Interviewer: What chemical problem does this site pose for a binder?

Designer: The target, a YkgJ family cysteine cluster protein from Bacillota, presents helices on which greasy side chains lie among amides and lysines. A binder has to cover the hydrophobic surface while leaving the polar groups either a partner or access to water. All structures and binding effects discussed here are computed predictions, and none is an experimental measurement.

Interviewer: The target sequence is: MNTAYIYLQLYKLFDDVTPVPVDCGQLCDKACCKGDDSGMFLFPGEKEVFNLLNPDWVRIEKTDFTYDYNGKTYTTPIAMCQGYCDRYQRPLACRIFPLTPYLDKSGHMDIIVDPRAKGVCPMAKGFYLEDFDAVFIKNIKKAFSLLMKNKQFKAFMVEYSKYLDEFKRFYK

The starting minibinder, 63 residues long, is: NYNFDVESDDIDIDLAIDYMRNVMGGGPESPVDQWDTDDPDVQELIRDIVRDYVRLMRRLAQQ

Co-folded model of the target and the binder:
Amino acid sequence: MNTAYIYLQLYKLFDDVTPVPVDCGQLCDKACCKGDDSGMFLFPGEKEVFNLLNPDWVRIEKTDFTYDYNGKTYTTPIAMCQGYCDRYQRPLACRIFPLTPYLDKSGHMDIIVDPRAKGVCPMAKGFYLEDFDAVFIKNIKKAFSLLMKNKQFKAFMVEYSKYLDEFKRFYK
Amino acid sequence: NYNFDVESDDIDIDLAIDYMRNVMGGGPESPVDQWDTDDPDVQELIRDIVRDYVRLMRRLAQQ
């Protein structure tokens, strides 16, 4: 229950903030949320937002992506959108699209262009990080700096960054 | 006693942590126990969560 409120606070950072000064959300929101086989990973504990709100526009499914924490293995859920996405109920991964957090080998949290976004988002194909709105970048850094202070989220990020590394190898 | 002044910048952090653990739910692996509650940024996150929750609960009680 109270895990949902953590993510609801973080979601507020993106209610009035877009990746670029021109609103391209109409193009990217439909691309990132639509499709039978596409969706957004939910971060550790984020499923509780959807248990609390129970929206009818999304299905929550299991993935093969797992990570270990505190002697248990956790399966990462994925949110599959059904053609409409309420701006205030969007998962965090959708709000930060086409960017994603990345934990480098030195243990530093970086923000990168999501390699999974290249086929669907014009910004992912042609933009460097400095091309994105400065407040957008700042709010992503704030959200994930806070999440990295959670033990389970750290464990997730280790495996998630390895997963992104594997995806980069098959990209192009 | 959980009589928070939700408009205060200085909600008592020990009281807010206790409220999250014991009133907002959790059980043995409460989300608050996964966090570094000595970190100032985590403390402010906890205050914001408790503010919004208490405001919501007060609004519901007026219905």
């Amino acid at each position: 229950m109270n895990t949902a409120y953590i993510y609801l606070q973080l979601y507020k950072l993106f209610d009035d903030v877009t990746p670029v000064p021109v609103d391209c959300g109409q193009l990217c929101d439909k691309a990132c949320c639509k499709g039978d086989d596409s969706g957004m990973f939910l971060f550790p504990g984020e499923k509780e937002v959807f248990n609390l709100l129970n929206p009818d526009w999304v299905r929550i499914e299991k993935t093969d992506f797992t990570y270990d924490y505190n002697g248990k293995t956790y399966t990462t859920p994925i949110a599959m959108c059904q053609g409409y996405c309420d701006r205030y109920q969007r998962p965090l991964a959708c709000r930060i699209f086409p960017l994603t957090p990345y934990l480098d080998k030195s243990g530093h949290m970086d923000i990168i262009v999501d390699p999974r976004a290249k086929g669907v988002c014009p910004m992912a194909k042609g933009f460097y990080l400095e091309d994105f709105d400065a407040v957008f970048i700042k709010n992503i850094k704030k959200a994930f700096s806070l999440l990295m202070k959670n033990k389970q989220f750290k464990a997730f990020m280790v495996e998630y960054s390895k997963y992104l590394d594997e995806f980069k190898r098959f990209y192009k | 006693n959980y009589n928070f002044d939700v408009e205060s910048d200085d909600i008592d952090i020990d009281l807010a942590i206790d409220y999250m653990r014991n009133v907002m739910g959790g059980g043995p692996e409460s989300p608050v126990d996964q966090w570094d509650t000595d970190d100032p940024d985590v403390q402010e996150l906890i205050r914001d969560i408790v503010r919004d929750y208490v405001r919501l609960m007060r609004r519901l009680a007026q219905q």

How does the first mutation, L45Y in the binder's second helix, fare?

Designer: It scores level with the start, which remains the running best. Leu45 rests against the target's Gln9, and tyrosine extends that contact to Leu10, Lys142 and Leu146. Covering more surface brings no predicted benefit here.

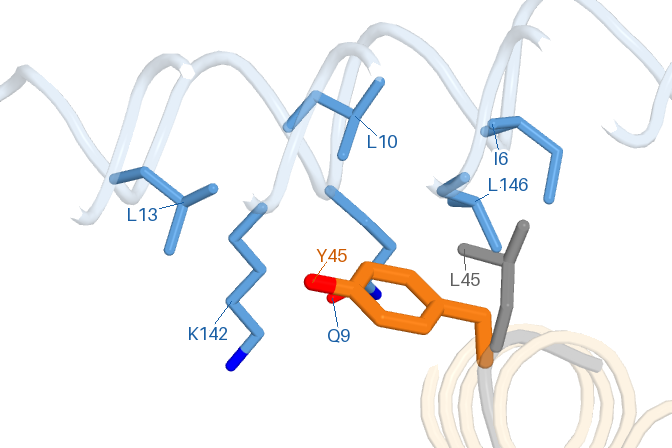
L45Y near target Gln9, Leu10, Lys142 and Leu146, with the old side chain gray, the new one orange and the target's residues blue. Dashes in these pictures mark polar contacts in a single prediction; some don't hold up in repeat predictions, and the text doesn't count them.

Interviewer: What about S30R/Q34V, in the binder's loop?

Designer: Predicted affinity is about the same, so neither is kept. Arg30 finds no steady partner. Valine gives up Gln34's hydrogen bonds to the target's Asn150 and Gln152, and the backbone link to Lys151 goes too. The binder shifts, gaining contacts that may compensate, including a salt bridge from its Asp41 to the target's Lys138.

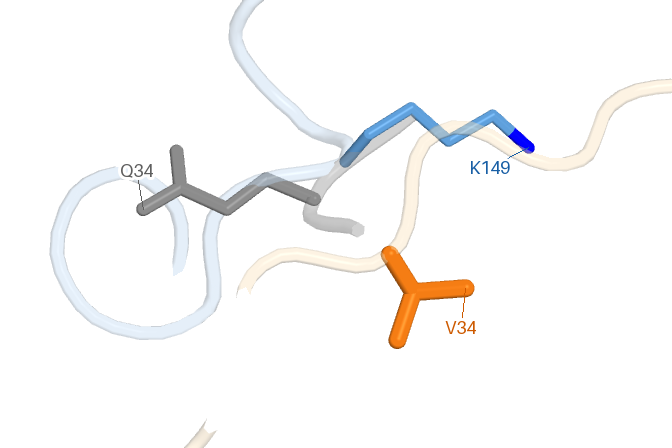
Q34V near target Lys149, with the old binder laid onto the new pose.

Interviewer: And P31Q, in the same loop?

Designer: It ties with the running best and is set aside. Pro31 lies against the target's Asn2, whereas glutamine only grazes Met1. The binder's Gly25 and Ser30 pick up contacts with that methionine, to no net effect.

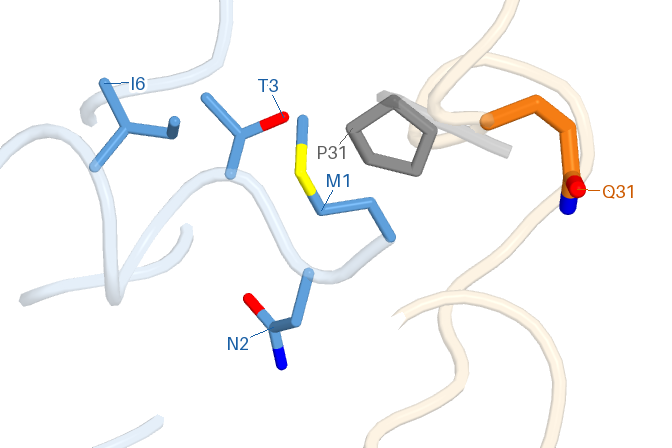
P31Q beside target Met1, Asn2, Thr3 and Ile6.

Interviewer: What does a ring do there, with P31Y?

Designer: The prediction is again essentially unchanged, and proline stays. Tyrosine trades the contact with the target's Asn2 for Thr3 and Ile6. This position seems to accept quite different shapes.

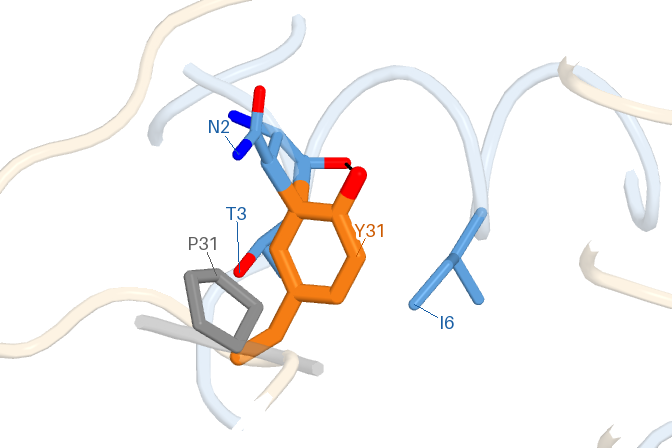
P31Y beside target Asn2, Thr3 and Ile6.

Interviewer: How about M24T, in the binder's first helix?

Designer: It comes out even and is not carried forward. Both the long methionine and the short, branched threonine reach the target's Tyr5, so that contact apparently needs little length.

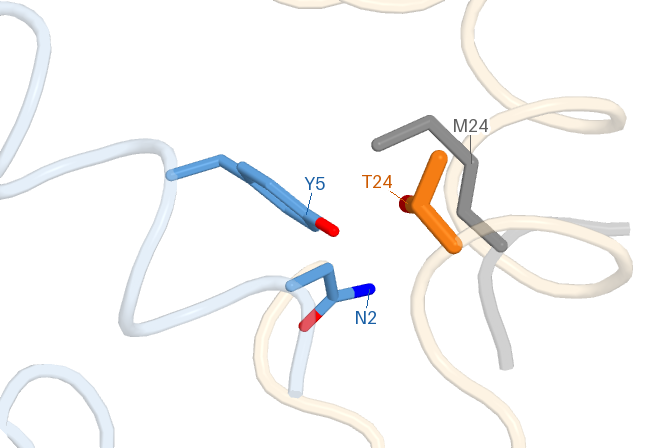
M24T with target Asn2 and Tyr5.

Interviewer: What happens with D48L/Y53I, in the second helix?

Designer: Predicted affinity holds steady, so the start is still the running best. Asp48 lies against the target's Gln9 and shares a backbone hydrogen bond with it, while leucine hardly reaches it. Isoleucine takes over Tyr53's contact with the target's Tyr5. This step cannot separate their effects.

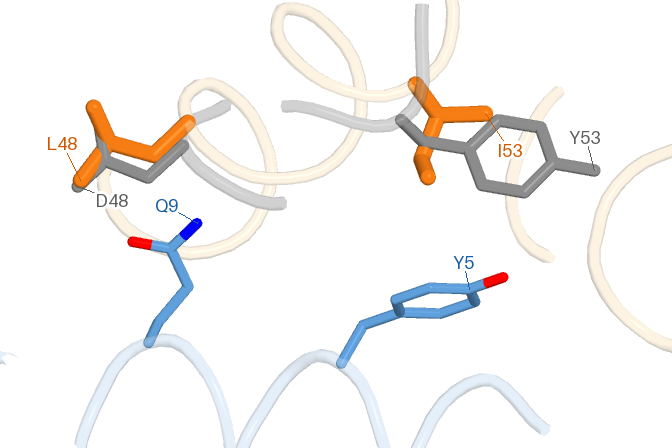
D48L/Y53I with target Tyr5 and Gln9.

Interviewer: And S30L/W35Y, back in the loop?

Designer: The pair comes out ahead in the prediction and becomes the running best. The contacts do not explain why. Ser30 only brushes the target's Asn2, and Leu30 has no stable contact. Tyr35 keeps tryptophan's contacts with the target's Ile6, Lys149 and Asn150 but loses Leu146 and Leu147. The binder's Gln34 settles against Asn150 while losing its backbone bond to the target's Lys151. Neither mutation can take the credit alone.

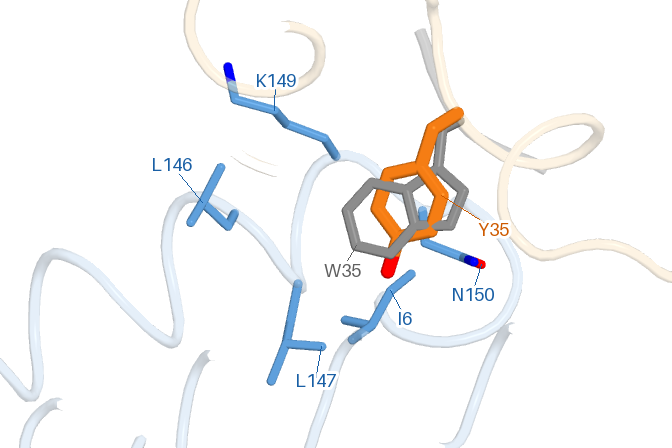
W35Y among target Ile6, Leu146, Leu147, Lys149 and Asn150.

Interviewer: What does Y53I do by itself on that design?

Designer: Predicted affinity falls, so Tyr53 stays. Isoleucine still meets the target's Tyr5, but the binder's Asp48 loses its backbone hydrogen bond to the target's Gln9, and Gln34's new packing disappears. A broad ring may seat this helix better. Since Y53I is tolerated alongside D48L on the starting design, its cost seems to depend on context.

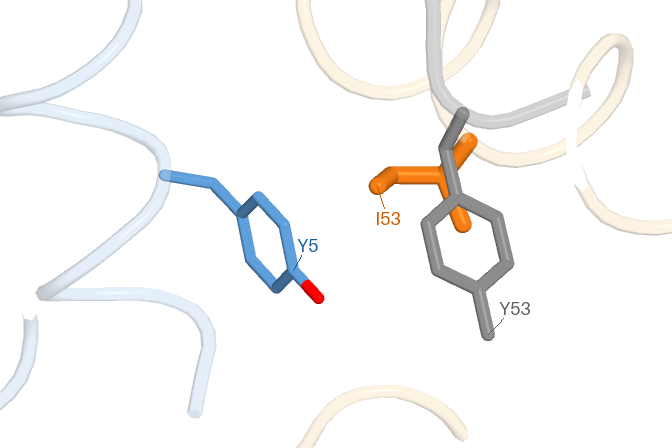
Y53I beside target Tyr5.

Interviewer: How does Y35F compare?

Designer: It scores alongside the running best, which keeps tyrosine. Phenylalanine touches the same target residues, Ile6, Lys149 and Asn150, suggesting that the ring does the work and the hydroxyl adds little.

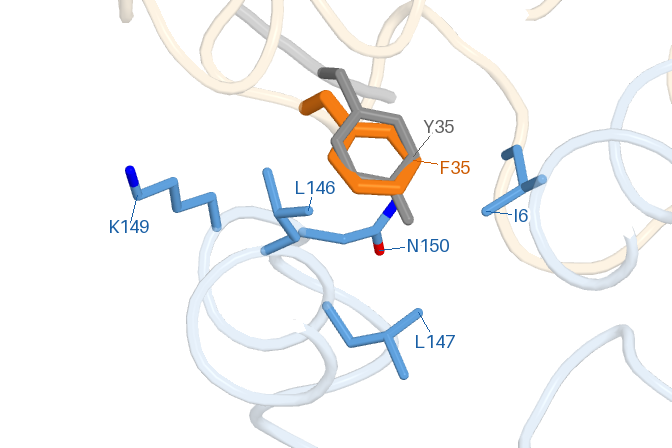
Y35F among target Ile6, Leu146, Leu147, Lys149 and Asn150.

Interviewer: And the combination Y35F/I49W?

Designer: That is a far poorer predicted binder, and it is dropped. No reliable bound arrangement emerges, so there are no new contacts to read. Because Y35F alone is neutral, suspicion falls on Trp49. In the binder's second helix, Ile49 fits against the target's Tyr5, Ile6 and Gln9, where an indole is probably too bulky.

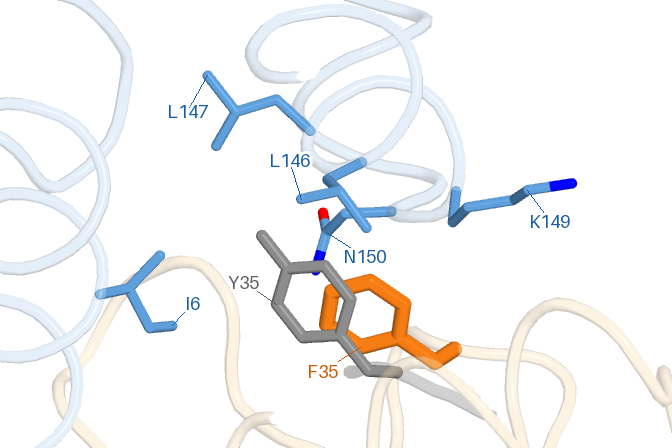
Y35F, from the Y35F/I49W pair, with target Ile6, Leu146, Leu147, Lys149 and Asn150.

Interviewer: What about I49V?

Designer: Predicted affinity rises, and Val49 joins the running best. Though one carbon smaller, valine still meets the target's Tyr5, Ile6 and Gln9. The binder's Met20 now reaches Ile6, its Leu45 reaches the target's Leu146, and its Asp36 bonds backbone to backbone with the target's Lys149. A smaller hydrophobic side chain plausibly lets the surrounding surfaces settle together.

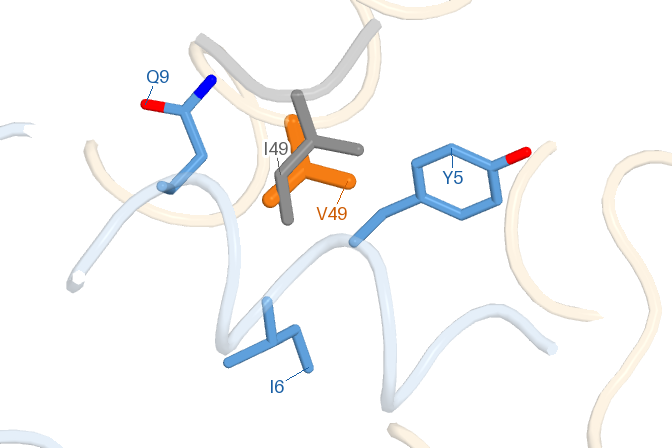
I49V against target Tyr5, Ile6 and Gln9.

Interviewer: Y35W restores the starting residue. How does it fare?

Designer: It scores above the running best and is carried forward. Tyr35 in this design touches the target's Ile6 and Asn150, and tryptophan adds Leu147 and Lys149, so the larger ring probably fills this patch better. The binder's Leu30 also gains contacts with the target's Thr3 and Tyr7 and a backbone hydrogen bond to Gln152, although Gln34 on the binder lets go of its bonds to Asn150 and Gln152. This hints that leucine drives the earlier S30L/W35Y gain, but the backgrounds differ.

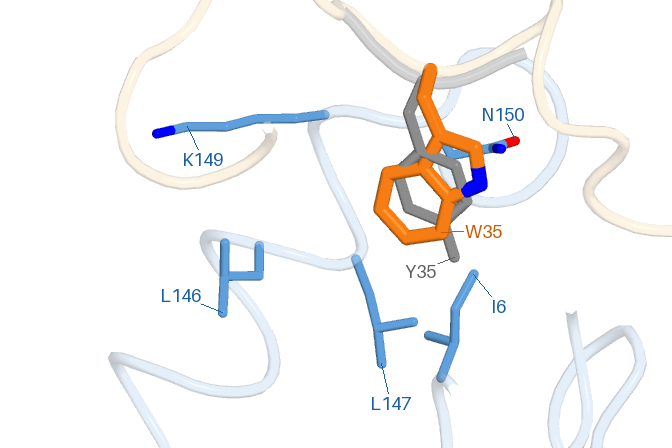
Y35W among target Ile6, Leu146, Leu147, Lys149 and Asn150.

Interviewer: What comes of G26W/V42F?

Designer: The pair comes out far behind in the prediction and is discarded. In the loop, Trp26 only skims the target's Met1 and Asn2, as glycine does. In the second helix, Phe42 loses valine's contact with the target's Lys149 and scarcely reaches Leu146. The binder's Leu30 also loses some of its contacts. Lost glycine flexibility, excess bulk at position 42, or both could be responsible.

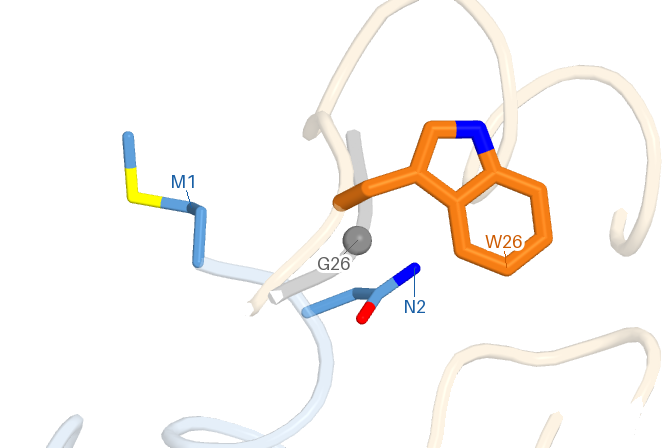
G26W near target Met1 and Asn2.

Interviewer: And V42Q alone?

Designer: Predicted affinity falls sharply, so valine stays. Glutamine keeps the contact with the target's Lys149 and even adds a hydrogen bond to the backbone of Leu146. However, the binder's Gln34 loses its bonds to the target's Tyr69 and Lys151, and its Leu30 no longer rests on Gln152. A longer side chain here may unsettle the loop, costing more than a new hydrogen bond repays.

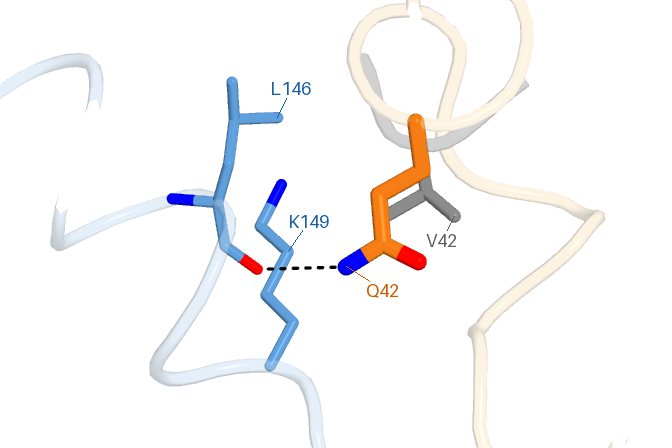
V42Q beside target Leu146 and Lys149.

Interviewer: How does P31N do?

Designer: It makes no real difference to the prediction and is not adopted. Proline and asparagine both sit at the fringe of the target's Asn150. The binder's Gln34 regains a bond to the target's Gln152, while its Glu29 and Leu30 lose contacts, so the loop appears able to exchange some interactions without penalty.

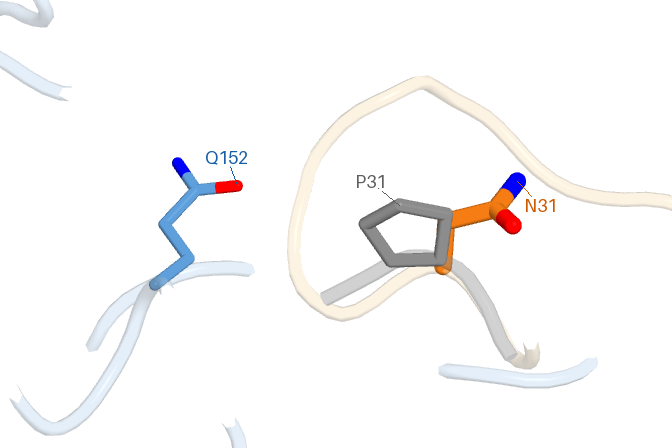
P31N near target Gln152.

Interviewer: What about M20Y, in the first helix?

Designer: It is an equally good predicted binder, and the running best keeps methionine. Tyrosine preserves both the backbone hydrogen bond to the target's Asn2 and the packing against Asn2 and Ile6. Either side chain seems to supply enough nonpolar surface.

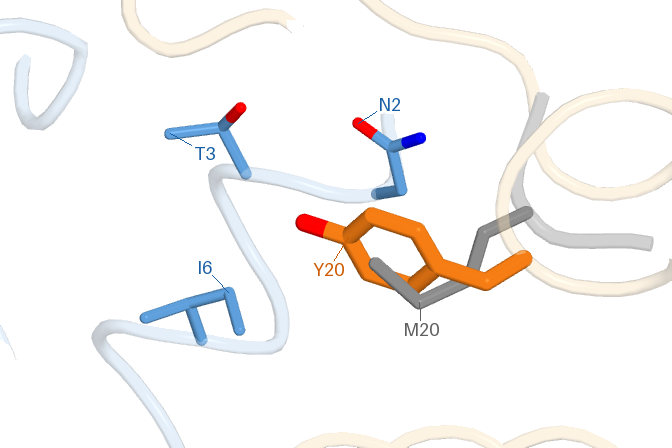
M20Y with target Asn2, Thr3 and Ile6.

Interviewer: And M20K/G26S?

Designer: It scores far below the running best, so neither mutation is kept. Lys20 still touches the target's Ile6 but loses Asn2, which Ser26 merely brushes. The binder's Met24 also parts from Asn2, and its Glu29 loses a hydrogen bond to the target's Tyr67. A charge beside Ile6 may be costly, or the loop may need a backbone shape that glycine adopts more easily. The pair leaves both explanations open.

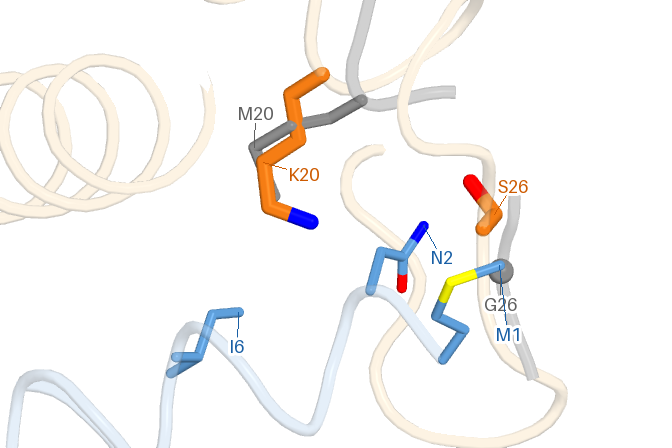
M20K/G26S with target Met1, Asn2 and Ile6.

Interviewer: What does Q34H do in the loop?

Designer: Predicted affinity stays about where it is, and glutamine is retained. Histidine likewise lies against the target's Tyr69, hydrogen bonds to it and keeps the backbone link to Lys151. Its ring can donate or accept hydrogen bonds much as an amide does, which may explain the tie.

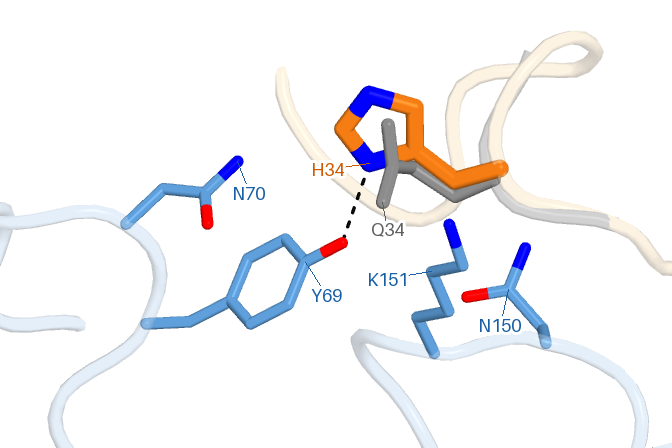
Q34H among target Tyr69, Asn70, Asn150 and Lys151.

Interviewer: Which design is best overall?

Designer: The one carrying S30L/I49V, with Trp35 restored. It is a far better predicted binder than the start, and its interface is modelled with confidence.

Its sequence is: NYNFDVESDDIDIDLAIDYMRNVMGGGPELPVDQWDTDDPDVQELIRDVVRDYVRLMRRLAQQ

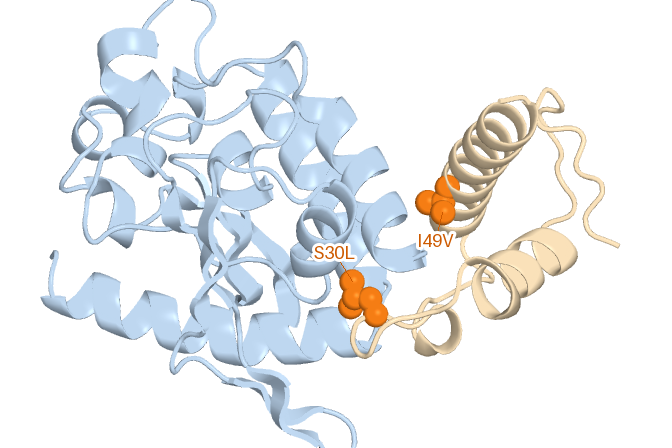
The whole final complex, with the target pale blue, the binder pale orange and the side chains changed by S30L/I49V as orange spheres.

Interviewer: So what does this target want from a binder?

Designer: The predictions favor hydrophobic side chains sized to their places. Binder position 35 does best with tryptophan, spread over the target's Ile6, Leu147, Lys149 and Asn150. Positions 49 and 42 favor compact valines, against the target's Tyr5 and Ile6 and against its Lys149, respectively. Leucine at 30 ends up among the target's Thr3, Tyr7, Pro44 and Phe153, though its effect is never isolated. Methionine or tyrosine serves at 20, and tyrosine is the safer choice at 53.

Around these, the modelled interface gives polar groups partners. The binder's Asp39 and Asp41 pair with the target's Lys149, and its Asp52 with Lys12, although no step tests those salt bridges. Glutamine or histidine at 34 bonds to the target's Tyr69.

The predictions argue against a large ring at 49, glutamine at 42 and, less certainly, phenylalanine at 42, lysine at 20 or replacing the binder's Gly26. Positions 24, 31 and 45 tolerate the mutations tried but gain nothing from them. An added contact is best judged by what happens to the rest of the interface.